A binder for this site on YbeY, an rRNA maturation RNase from the Parcubacteria group, has to satisfy several kinds of chemistry at once. Exposed strands present aromatic and aliphatic side chains beside glutamates and polar backbone groups, while a neighbouring helix carries positive charge. The problem is to cover the greasy patches without leaving the polar groups short of partners.

Target sequence: MAGLVVTNTTKNRTPRLPFLRLKDAILGKKYELSVVIVGDALSRKRNTRHKHTPANILSFPYSQSEGEILLNPRQAKREYKKFKMTYQMFLVYLVIHGMLHLKGLRHGSTMSQAEARLLRRFSN

Starting nanobody: QVQLQESGGGLVQAGGSLRLSCAASGTDFIIGRMGWYRQAPGKEREFVAAIGPAGGTDYADSVKGRFTISRDNAKNTVYLQMNSLKPEDTAVYYCAVQLLRPYTYSSYFYWGQGTQVTVSS

A model of the two together, with the target as the first chain:
């Protein structure tokens, strides 16, 4: 098994993103990752810190070697221009961001530098 | 608000097999760590098996090699295949879902009502 499961709970196509390549680069080949594509309702329900707003991404670190990311493309579509990225770049950025959180990084210069480096590497 | 529905329990002779299923019901789609626990009369509830959202499995030593856990994320369902059953496997089997609060290791559980498994010699 590649240690990656992608589940789409929405009626839209799963975004074409390099989930496995990103997972292997950021978390390692032995890390087991679940990626769930969600809409606003499920995102809001799982966003227990800010229950009345949908999140664009949420990360759940079940162990040092297993985790889960919920990606909400609809919320990402609302926000990508604010980040001065294309929609596709912003989705890649969000996945990188979520994986760095699973790796244990927190907001700060170390994480921002890693995000920038990885985004350059995995953006066309 | 997650409701768990177990099925597949019953009476079986030693050496036999059963397959338990547990589905999350309603409109809530939940992906998390799912598993099975059991409780025999007069004993504490004990861990049997678990499967993570990405498919990582964990088993109690007493069931390794005889039980197999699996999941279907699209159906939000977990299964427990129980082979080579022994009288000591007799218990009420409970389905459990472990969810995390975002960005933390802080977890909470949802439990099913349980299904009886009875293994006769």
């Amino acid at each position: 098994m590649a240690g990656l499961v992608v589940t789409n709970t929405t009626k839209n196509r799963t975004p074409r993103l390099p989930f496995l390549r990103l997972k292997d680069a950021i978390l390692g080949k032995k890390y087991e990752l679940s990626v769930v594509i969600v809409g606003d309702a499920l995102s809001r329900k799982r966003n227990t810190r800010h229950k009345h707003t949908p999140a664009n991404i949420l990360s759940f670190p079940y162990s040092q070697s297993e985790g889960e990311i919920l990606l909400n493309p609809r919320q990402a579509k609302r926000e990508y221009k604010k980040f001065k990225m294309t929609y596709q770049m912003f989705l890649v950025y969000l996945v990188i961001h979520g994986m760095l959180h699973l790796k244990g990084l927190r907001h700060g210069s170390t994480m921002s530098q890693a995000e920038a480096r990885l985004l350059r590497r995995f953006s066309n | 608000q997650v409701q768990l529905q177990e099925s597949g329990g019953g009476l079986v002779q030693a050496g036999g097999s059963l397959r338990l299923s547990c589905a999350a019901s309603g409109t809530d789609f939940i992906i998390g760590r799912m598993g099975w626990y059991r409780q025999a009369p007069g004993k504490e509830r004990e861990f049997v098996a678990a499967i993570g959202p990405a498919g990582g499995t964990d088993y109690a030593d007493s069931v390794k090699g005889r039980f197999t856990i699996s999941r279907d994320n699209a159906k939000n369902t977990v299964y427990l295949q129980m082979n080579s059953l022994k009288p000591e496997d007799t218990a009420v089997y409970y389905c459990a879902v472990q969810l995390l609060r975002p960005y933390t290791y802080s977890s909470y559980f949802y439990w099913g009502q349980g299904t009886q498994v009875t293994v006769s010699s």

All structures and binding outcomes here are computed predictions, and none comes from an assay. Numbering is sequential along each chain and follows no antibody scheme. Every edit is made in the binder, and each mutant is compared with the template, the best design so far.

## Mutant 1: I31V+R33T+G56R

In CDR1, I31 rests on target T7, V36 and E68, and R33 on target Y62. In CDR2, G56 makes a backbone hydrogen bond with target E32. Honestly, this mutant looks like a large step backward in predicted binding. No reliable pose emerges, and the blame cannot be divided among the edits.

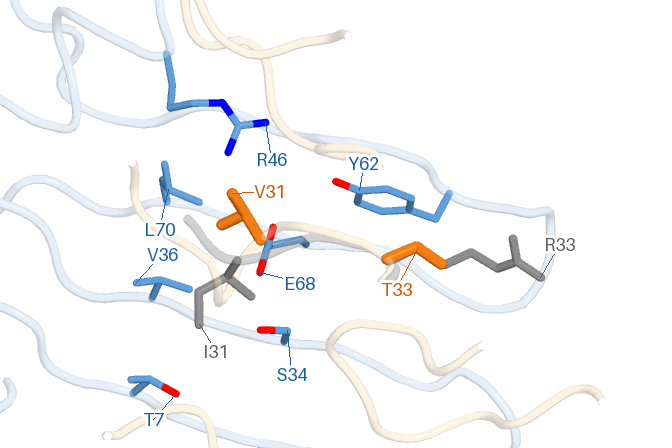
I31V and R33T overlaid on the template's pose near target T7, V36, Y62 and E68, with old side chains gray, new ones orange and target residues blue. Only one of the repeated predictions is pictured each time, with dashes for its possible hydrogen bonds; the discussion ignores those that don't recur across predictions.

## Mutant 2: F29Y

The CDR1 ring of F29 lies against target T7 and T9. For F29Y, the prediction is a large regression from the template, with no trustworthy placement. The added hydroxyl may be hard to accommodate, though the contacts do not show why.

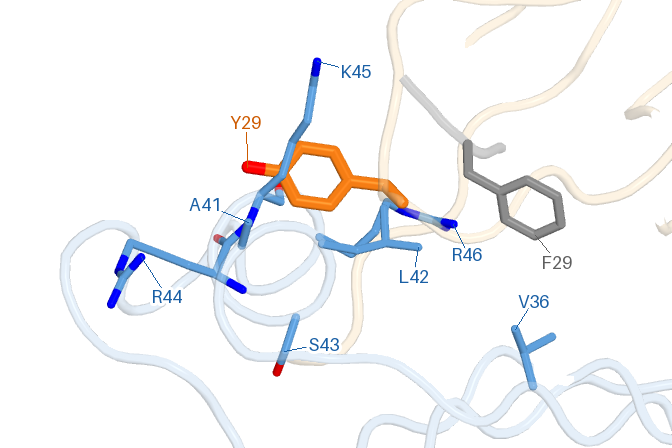
F29Y overlaid on the template's pose near target V36, L42 and K45.

## Mutant 3: F29Y+L100I+Y105N

Two CDR3 edits join F29Y. L100 covers target F60, P61 and Y62 and makes a backbone hydrogen bond with R46, while Y105 touches target P61 and S63. The flag here is a possible large loss of predicted affinity. The pose is unresolved, and since F29Y alone does similar damage, we learn little about the other edits.

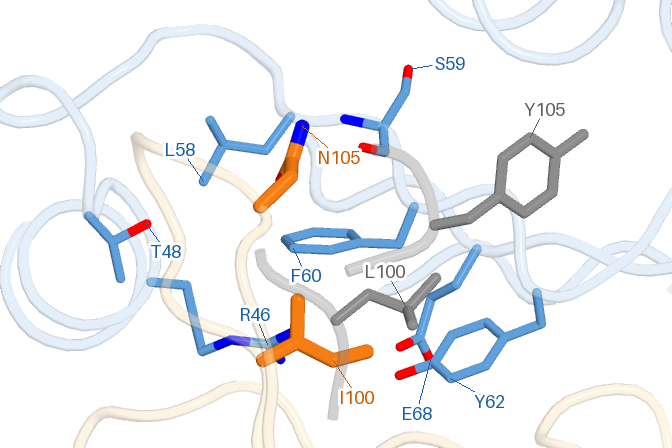
L100I and Y105N overlaid on the template's pose near target R46, F60 and Y62.

## Mutant 4: R33L+L99I+Y103F

R33 leans on target Y62, and L99 in CDR3 grazes target R46 and Y62. Further along CDR3, Y103 contacts target L58, S59 and H101 and hydrogen bonds to the backbones of I57 and S59. In the model this looks like a long step backward, with no dependable complex. Any of the edits could be responsible.

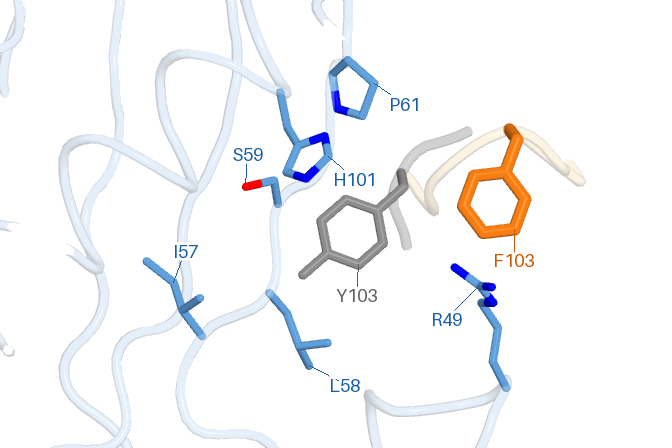
Y103F overlaid on the template's pose near target I57, L58, S59 and H101.

## Mutant 5: G56K

G56 has no side chain and meets target E32 through a backbone hydrogen bond. G56K registers as a predicted improvement on the template. In place of that bond, the lysine lies against target E32 and E66, and its positive charge plausibly suits this acidic pair. G56K is carried forward.

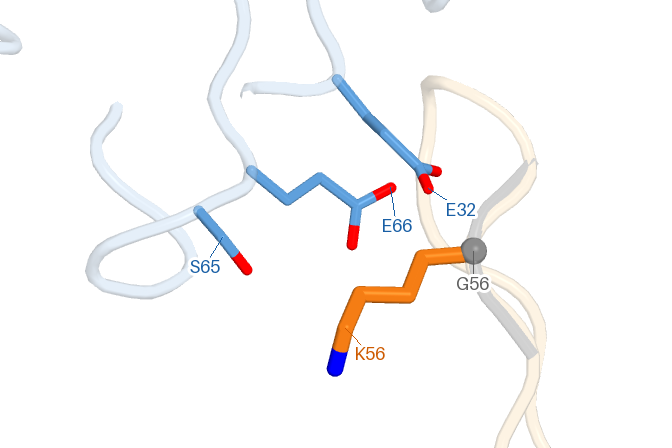
G56K with target E32, S65 and E66.

## Mutant 6: I31V+P53R+L100P

I31 now touches target V36 and E68, and P53 in CDR2 nestles among target S34, Y62, E66 and E68. L100 covers target F60 to Y62 and bonds to R46. The prediction flags a possible affinity loss.

V31 has no stable contact, and P100 loses target P61 and the R46 bond. R53 lies on target V5 and S34 and hydrogen bonds to T7. Binder R33 gains a backbone bond with target Y62 and a salt bridge with E66. However, binder A54 loses its E66 bond and some packing, and binder D58 nears that same glutamate, suggesting that CDR2 is displaced unfavorably.

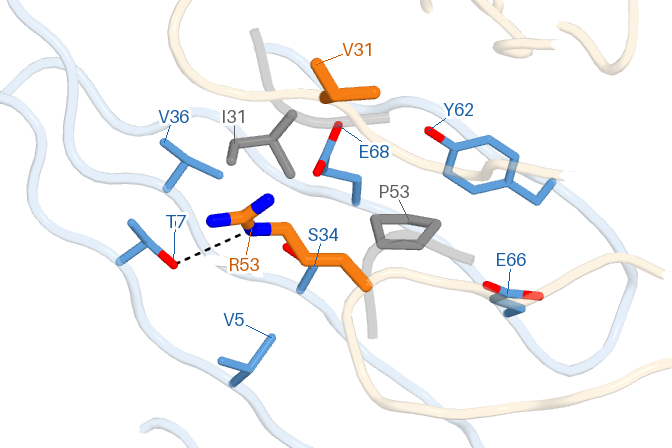
P53R and I31V with target V5, T7, S34, V36 and E68.

## Mutant 7: L100D

This edit puts a carboxylate where L100 covers target F60, P61 and Y62. Honestly, L100D looks like a major step backward in modelled binding, and no credible pose remains. The likely cost is trading hydrophobic packing for a charge that must shed its water.

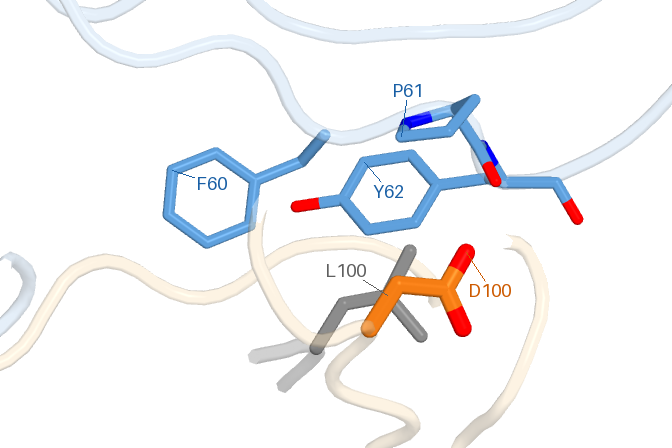
L100D with target F60, P61 and Y62.

## Mutant 8: D28V+A54L+R101H

D28 in CDR1 forms a salt bridge with target K45. A54 in CDR2 fits against target E32, L33, S34 and E66, with a backbone bond to E66. Binder R101 in CDR3 skims target T48 and F60. The computed result is a severe regression from the template, without a settled pose. A lost salt bridge and crowding at position 54 are both plausible causes.

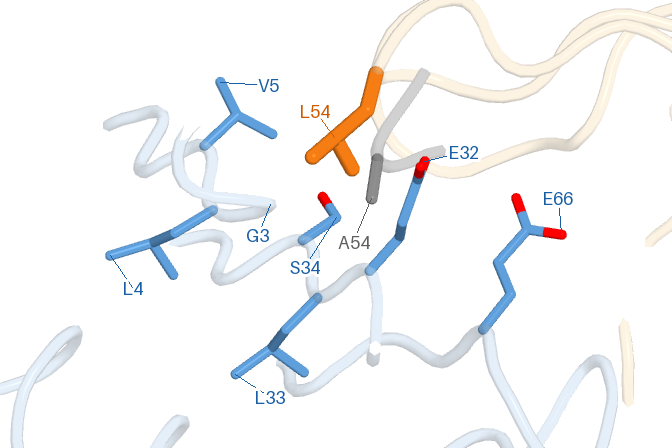
A54L with target E32, L33, S34 and E66.

## Mutant 9: G52D

G52 in CDR2 only brushes target E66. The flag on G52D is a possible steep fall in predicted affinity. The binder cannot be placed reliably, perhaps because of charge repulsion or because any side chain disturbs this position.

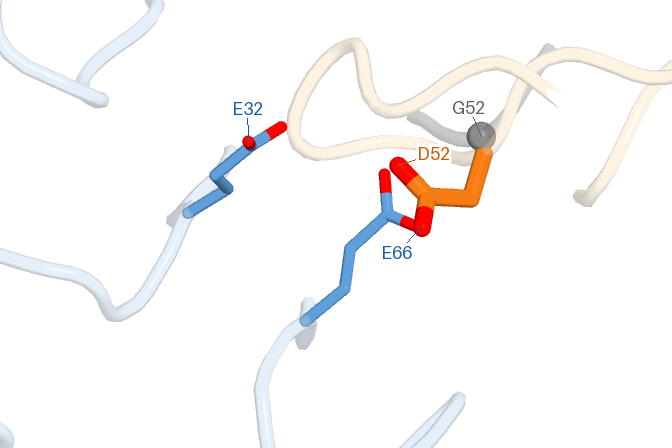
G52D overlaid on the template's pose near target E32 and E66.

## Mutant 10: F29M+P53L+P102Y

F29 touches target T7 and T9, and P53 sits among target S34, Y62, E66 and E68. P102 in CDR3 rests on target L58 and F60. This looks like a big step backward in the prediction, which yields no convincing complex. Removing two prolines may loosen both loops, but no edit is isolated.

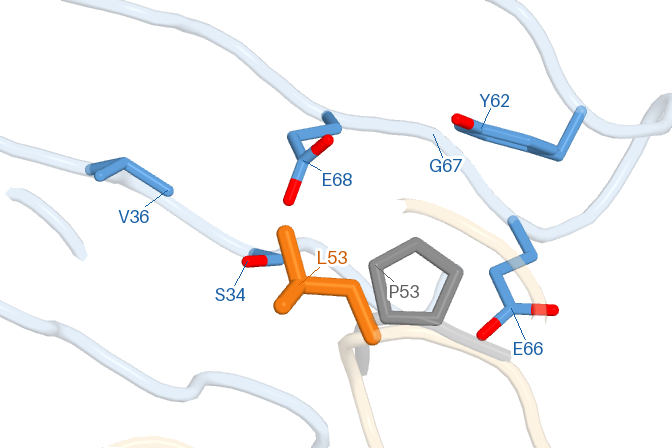
P53L overlaid on the template's pose near target S34, Y62, E66 and E68.

## Mutant 11: A54G

This edit removes the methyl group of A54, beside target E32, L33, S34 and E66. A54G enters as a large predicted regression from the template, with its placement uncertain. Glycine could still make the backbone bond, so lost packing or added flexibility is the likelier cause.

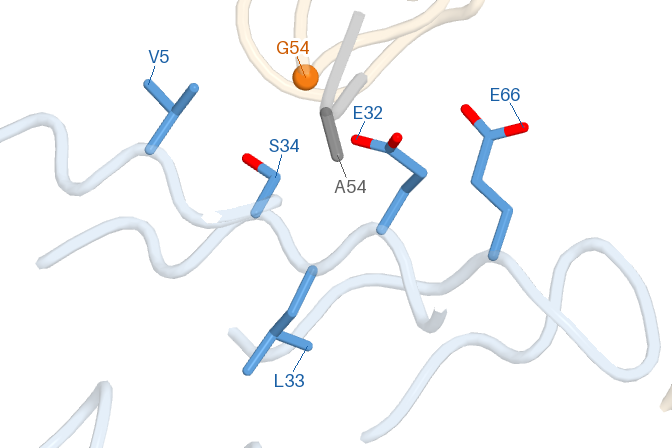
A54G with target E32, L33, S34 and E66.

## Mutant 12: P53I

A branched side chain replaces the ring that meets target S34, Y62, E66 and E68. The model flags P53I for a possible large affinity loss and finds no firm pose. Hydrophobicity is apparently not enough, so proline's compact shape and constrained backbone probably matter.

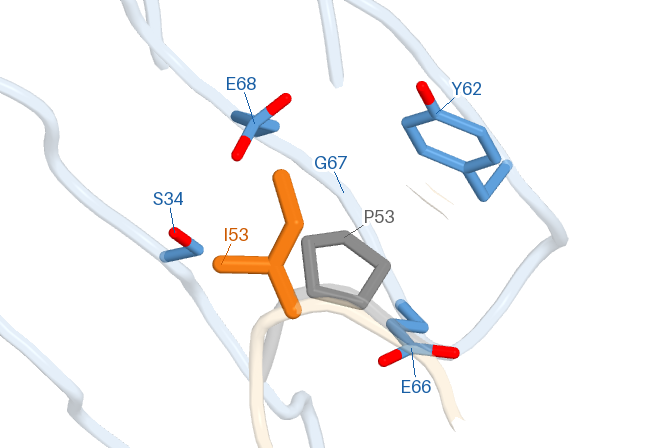
P53I overlaid on the template's pose near target S34, Y62, E66 and E68.

## Mutant 13: I31F+G55E+Y108Q

I31 contacts target V36 and E68. G55 in CDR2 lightly touches target E32 and E66, and Y108 in CDR3 just reaches target R46. Honestly, predicted binding takes a large step backward, leaving no reliable geometry. A new glutamate beside the acidic pair is one suspect, and bulk at position 31 is another.

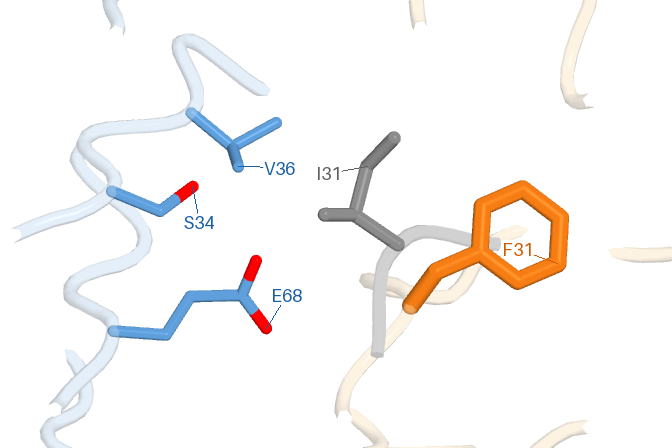
I31F overlaid on the template's pose near target S34, V36 and E68.

## Mutant 14: G52N

A neutral amide replaces the glycine at the edge of target E66. The prediction is a sharp regression from the template, with no clear pose. Asparagine fares like aspartate, so charge alone is an unlikely explanation.

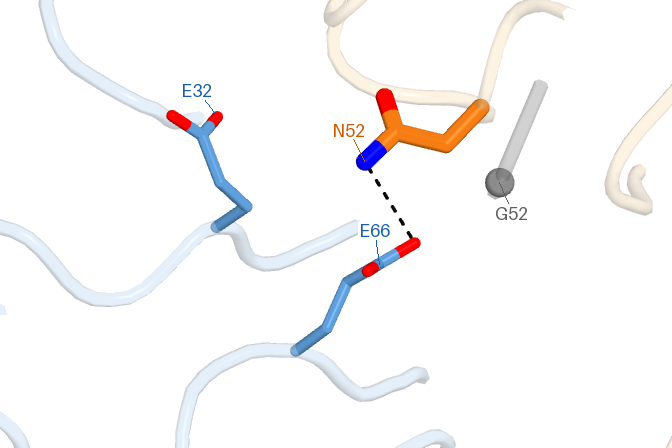
G52N with target E32 and E66.

## Mutant 15: F29W+Y103F+Y105K

F29 lies on target T7 and T9, and Y105 on target P61 and S63. Y103 contacts target L58, S59 and H101 and bonds to the I57 and S59 backbones. The flag here is a possible gain in predicted affinity, and all three edits are carried forward.

F103 gives up the I57 bond but keeps its packing and backbone pairing with target S59, so the hydroxyl appears dispensable. W29 only grazes target T9 and L42, and K105 scarcely reaches target P61. Binder K56 gains a backbone bond with target E66, which may help. The thinner contacts at the edited positions do not explain the gain, and no single edit can take the credit.

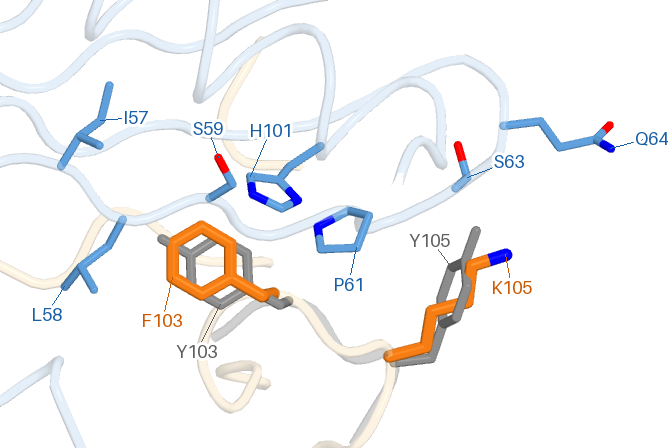
Y103F and Y105K with target I57, L58, S59, P61 and H101.

## Mutant 16: I31V+P53A+A54P

In this template I31 only skims target T7, S34, V36 and E68. P53 and A54 retain their packing around target S34 and E66, including A54's backbone bond. This mutant looks like a step backward in computed binding.

V31 contacts target E68 and binder R33 gains a salt bridge with E66, but A53 makes only glancing contacts. P54 keeps target E32, L33 and E66 while losing S34 and the backbone bond, plausibly because proline has no amide hydrogen. Binder K56 also loses its bonds to target S65 and E66.

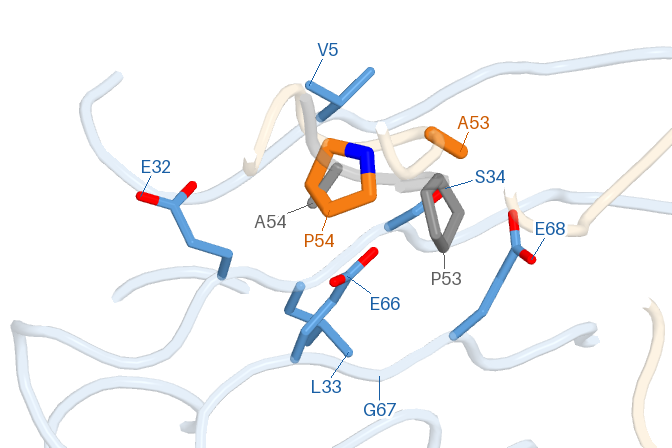
A54P and P53A with target E32, L33, S34, E66 and E68.

## Mutant 17: G52V

Valine puts a nonpolar branch where G52 brushes target E66. G52V registers as a large predicted regression from the template, without a dependable pose. Acidic, polar and hydrophobic replacements all fare alike, suggesting that the loop needs glycine's small size or backbone freedom.

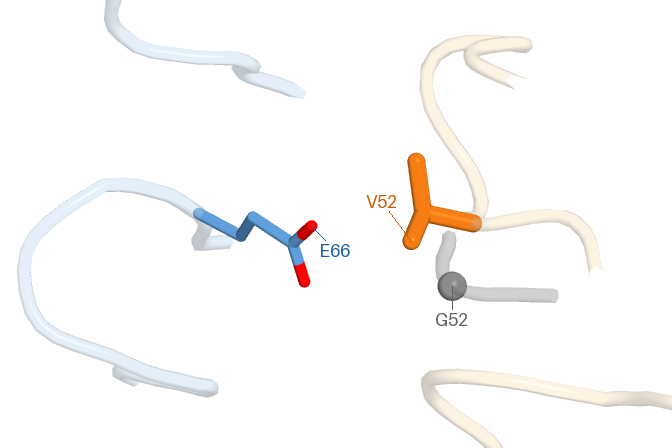
G52V with target E66.

## Mutant 18: R33V+G55N+F103M

R33 rests on target Y62, and G55 now makes a backbone bond with target E66. F103 contacts target L58, S59 and H101. The prediction flags a possible large affinity loss, and the pose is undetermined. Losing the aromatic ring or disturbing the CDR2 turn could contribute, but the edits cannot be separated.

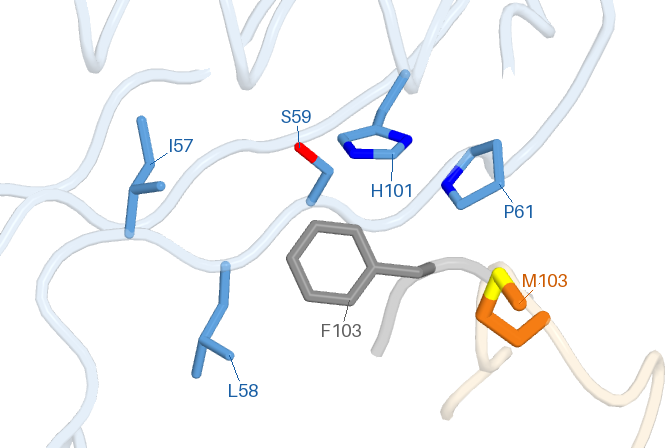
F103M overlaid on the template's pose near target L58, S59 and H101.

## What the target wants

The best design is mutant 15, which carries F29W+G56K+Y103F+Y105K. Its predicted binding is far better than that of the starting nanobody, although confidence in the modelled interface is only moderate.

Final sequence: QVQLQESGGGLVQAGGSLRLSCAASGTDWIIGRMGWYRQAPGKEREFVAAIGPAGKTDYADSVKGRFTISRDNAKNTVYLQMNSLKPEDTAVYYCAVQLLRPFTKSSYFYWGQGTQVTVSS

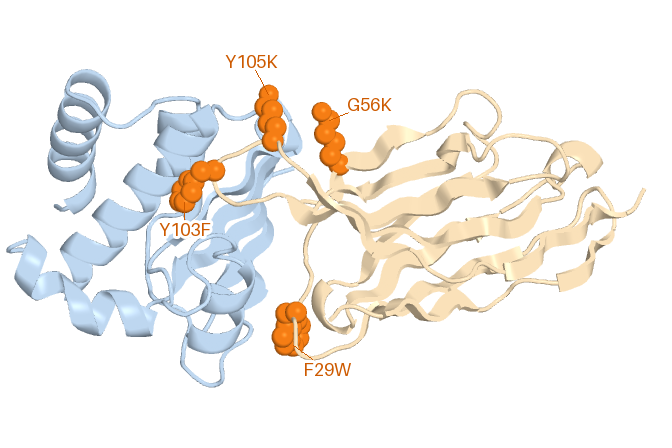
The whole final complex, with the target pale blue, the binder pale orange and side chains that differ from the start as orange spheres.

The predictions favor a compact CDR2 against the acidic patch around target E66. Binder P53 and A54 supply close packing, while A54, G55 and K56 make backbone hydrogen bonds with that glutamate. Lysine at 56, which also bonds to target S65, is the only edit that improves predicted binding when tested alone.

In CDR3, the favored side chains are nonpolar. Binder L100 covers target F60, P61 and Y62, and P102 meets target T48, L58 and F60. An aromatic residue at 103 lies against target L58 and H101 while pairing with the S59 backbone. Around this core, binder R33 and Q98 engage target Y62, L99 rests on target R46, and polar T27 and acidic D28 hold target K45.

The predictions argue against replacing G52, exchanging P53 for a branched side chain, trimming A54 to glycine or putting an acid at 100. They also disfavor tyrosine at 29, although tryptophan is tolerated there in combination. Overall they favor a tight CDR2 turn, a positive charge beside the target's glutamates and a hydrophobic CDR3 face.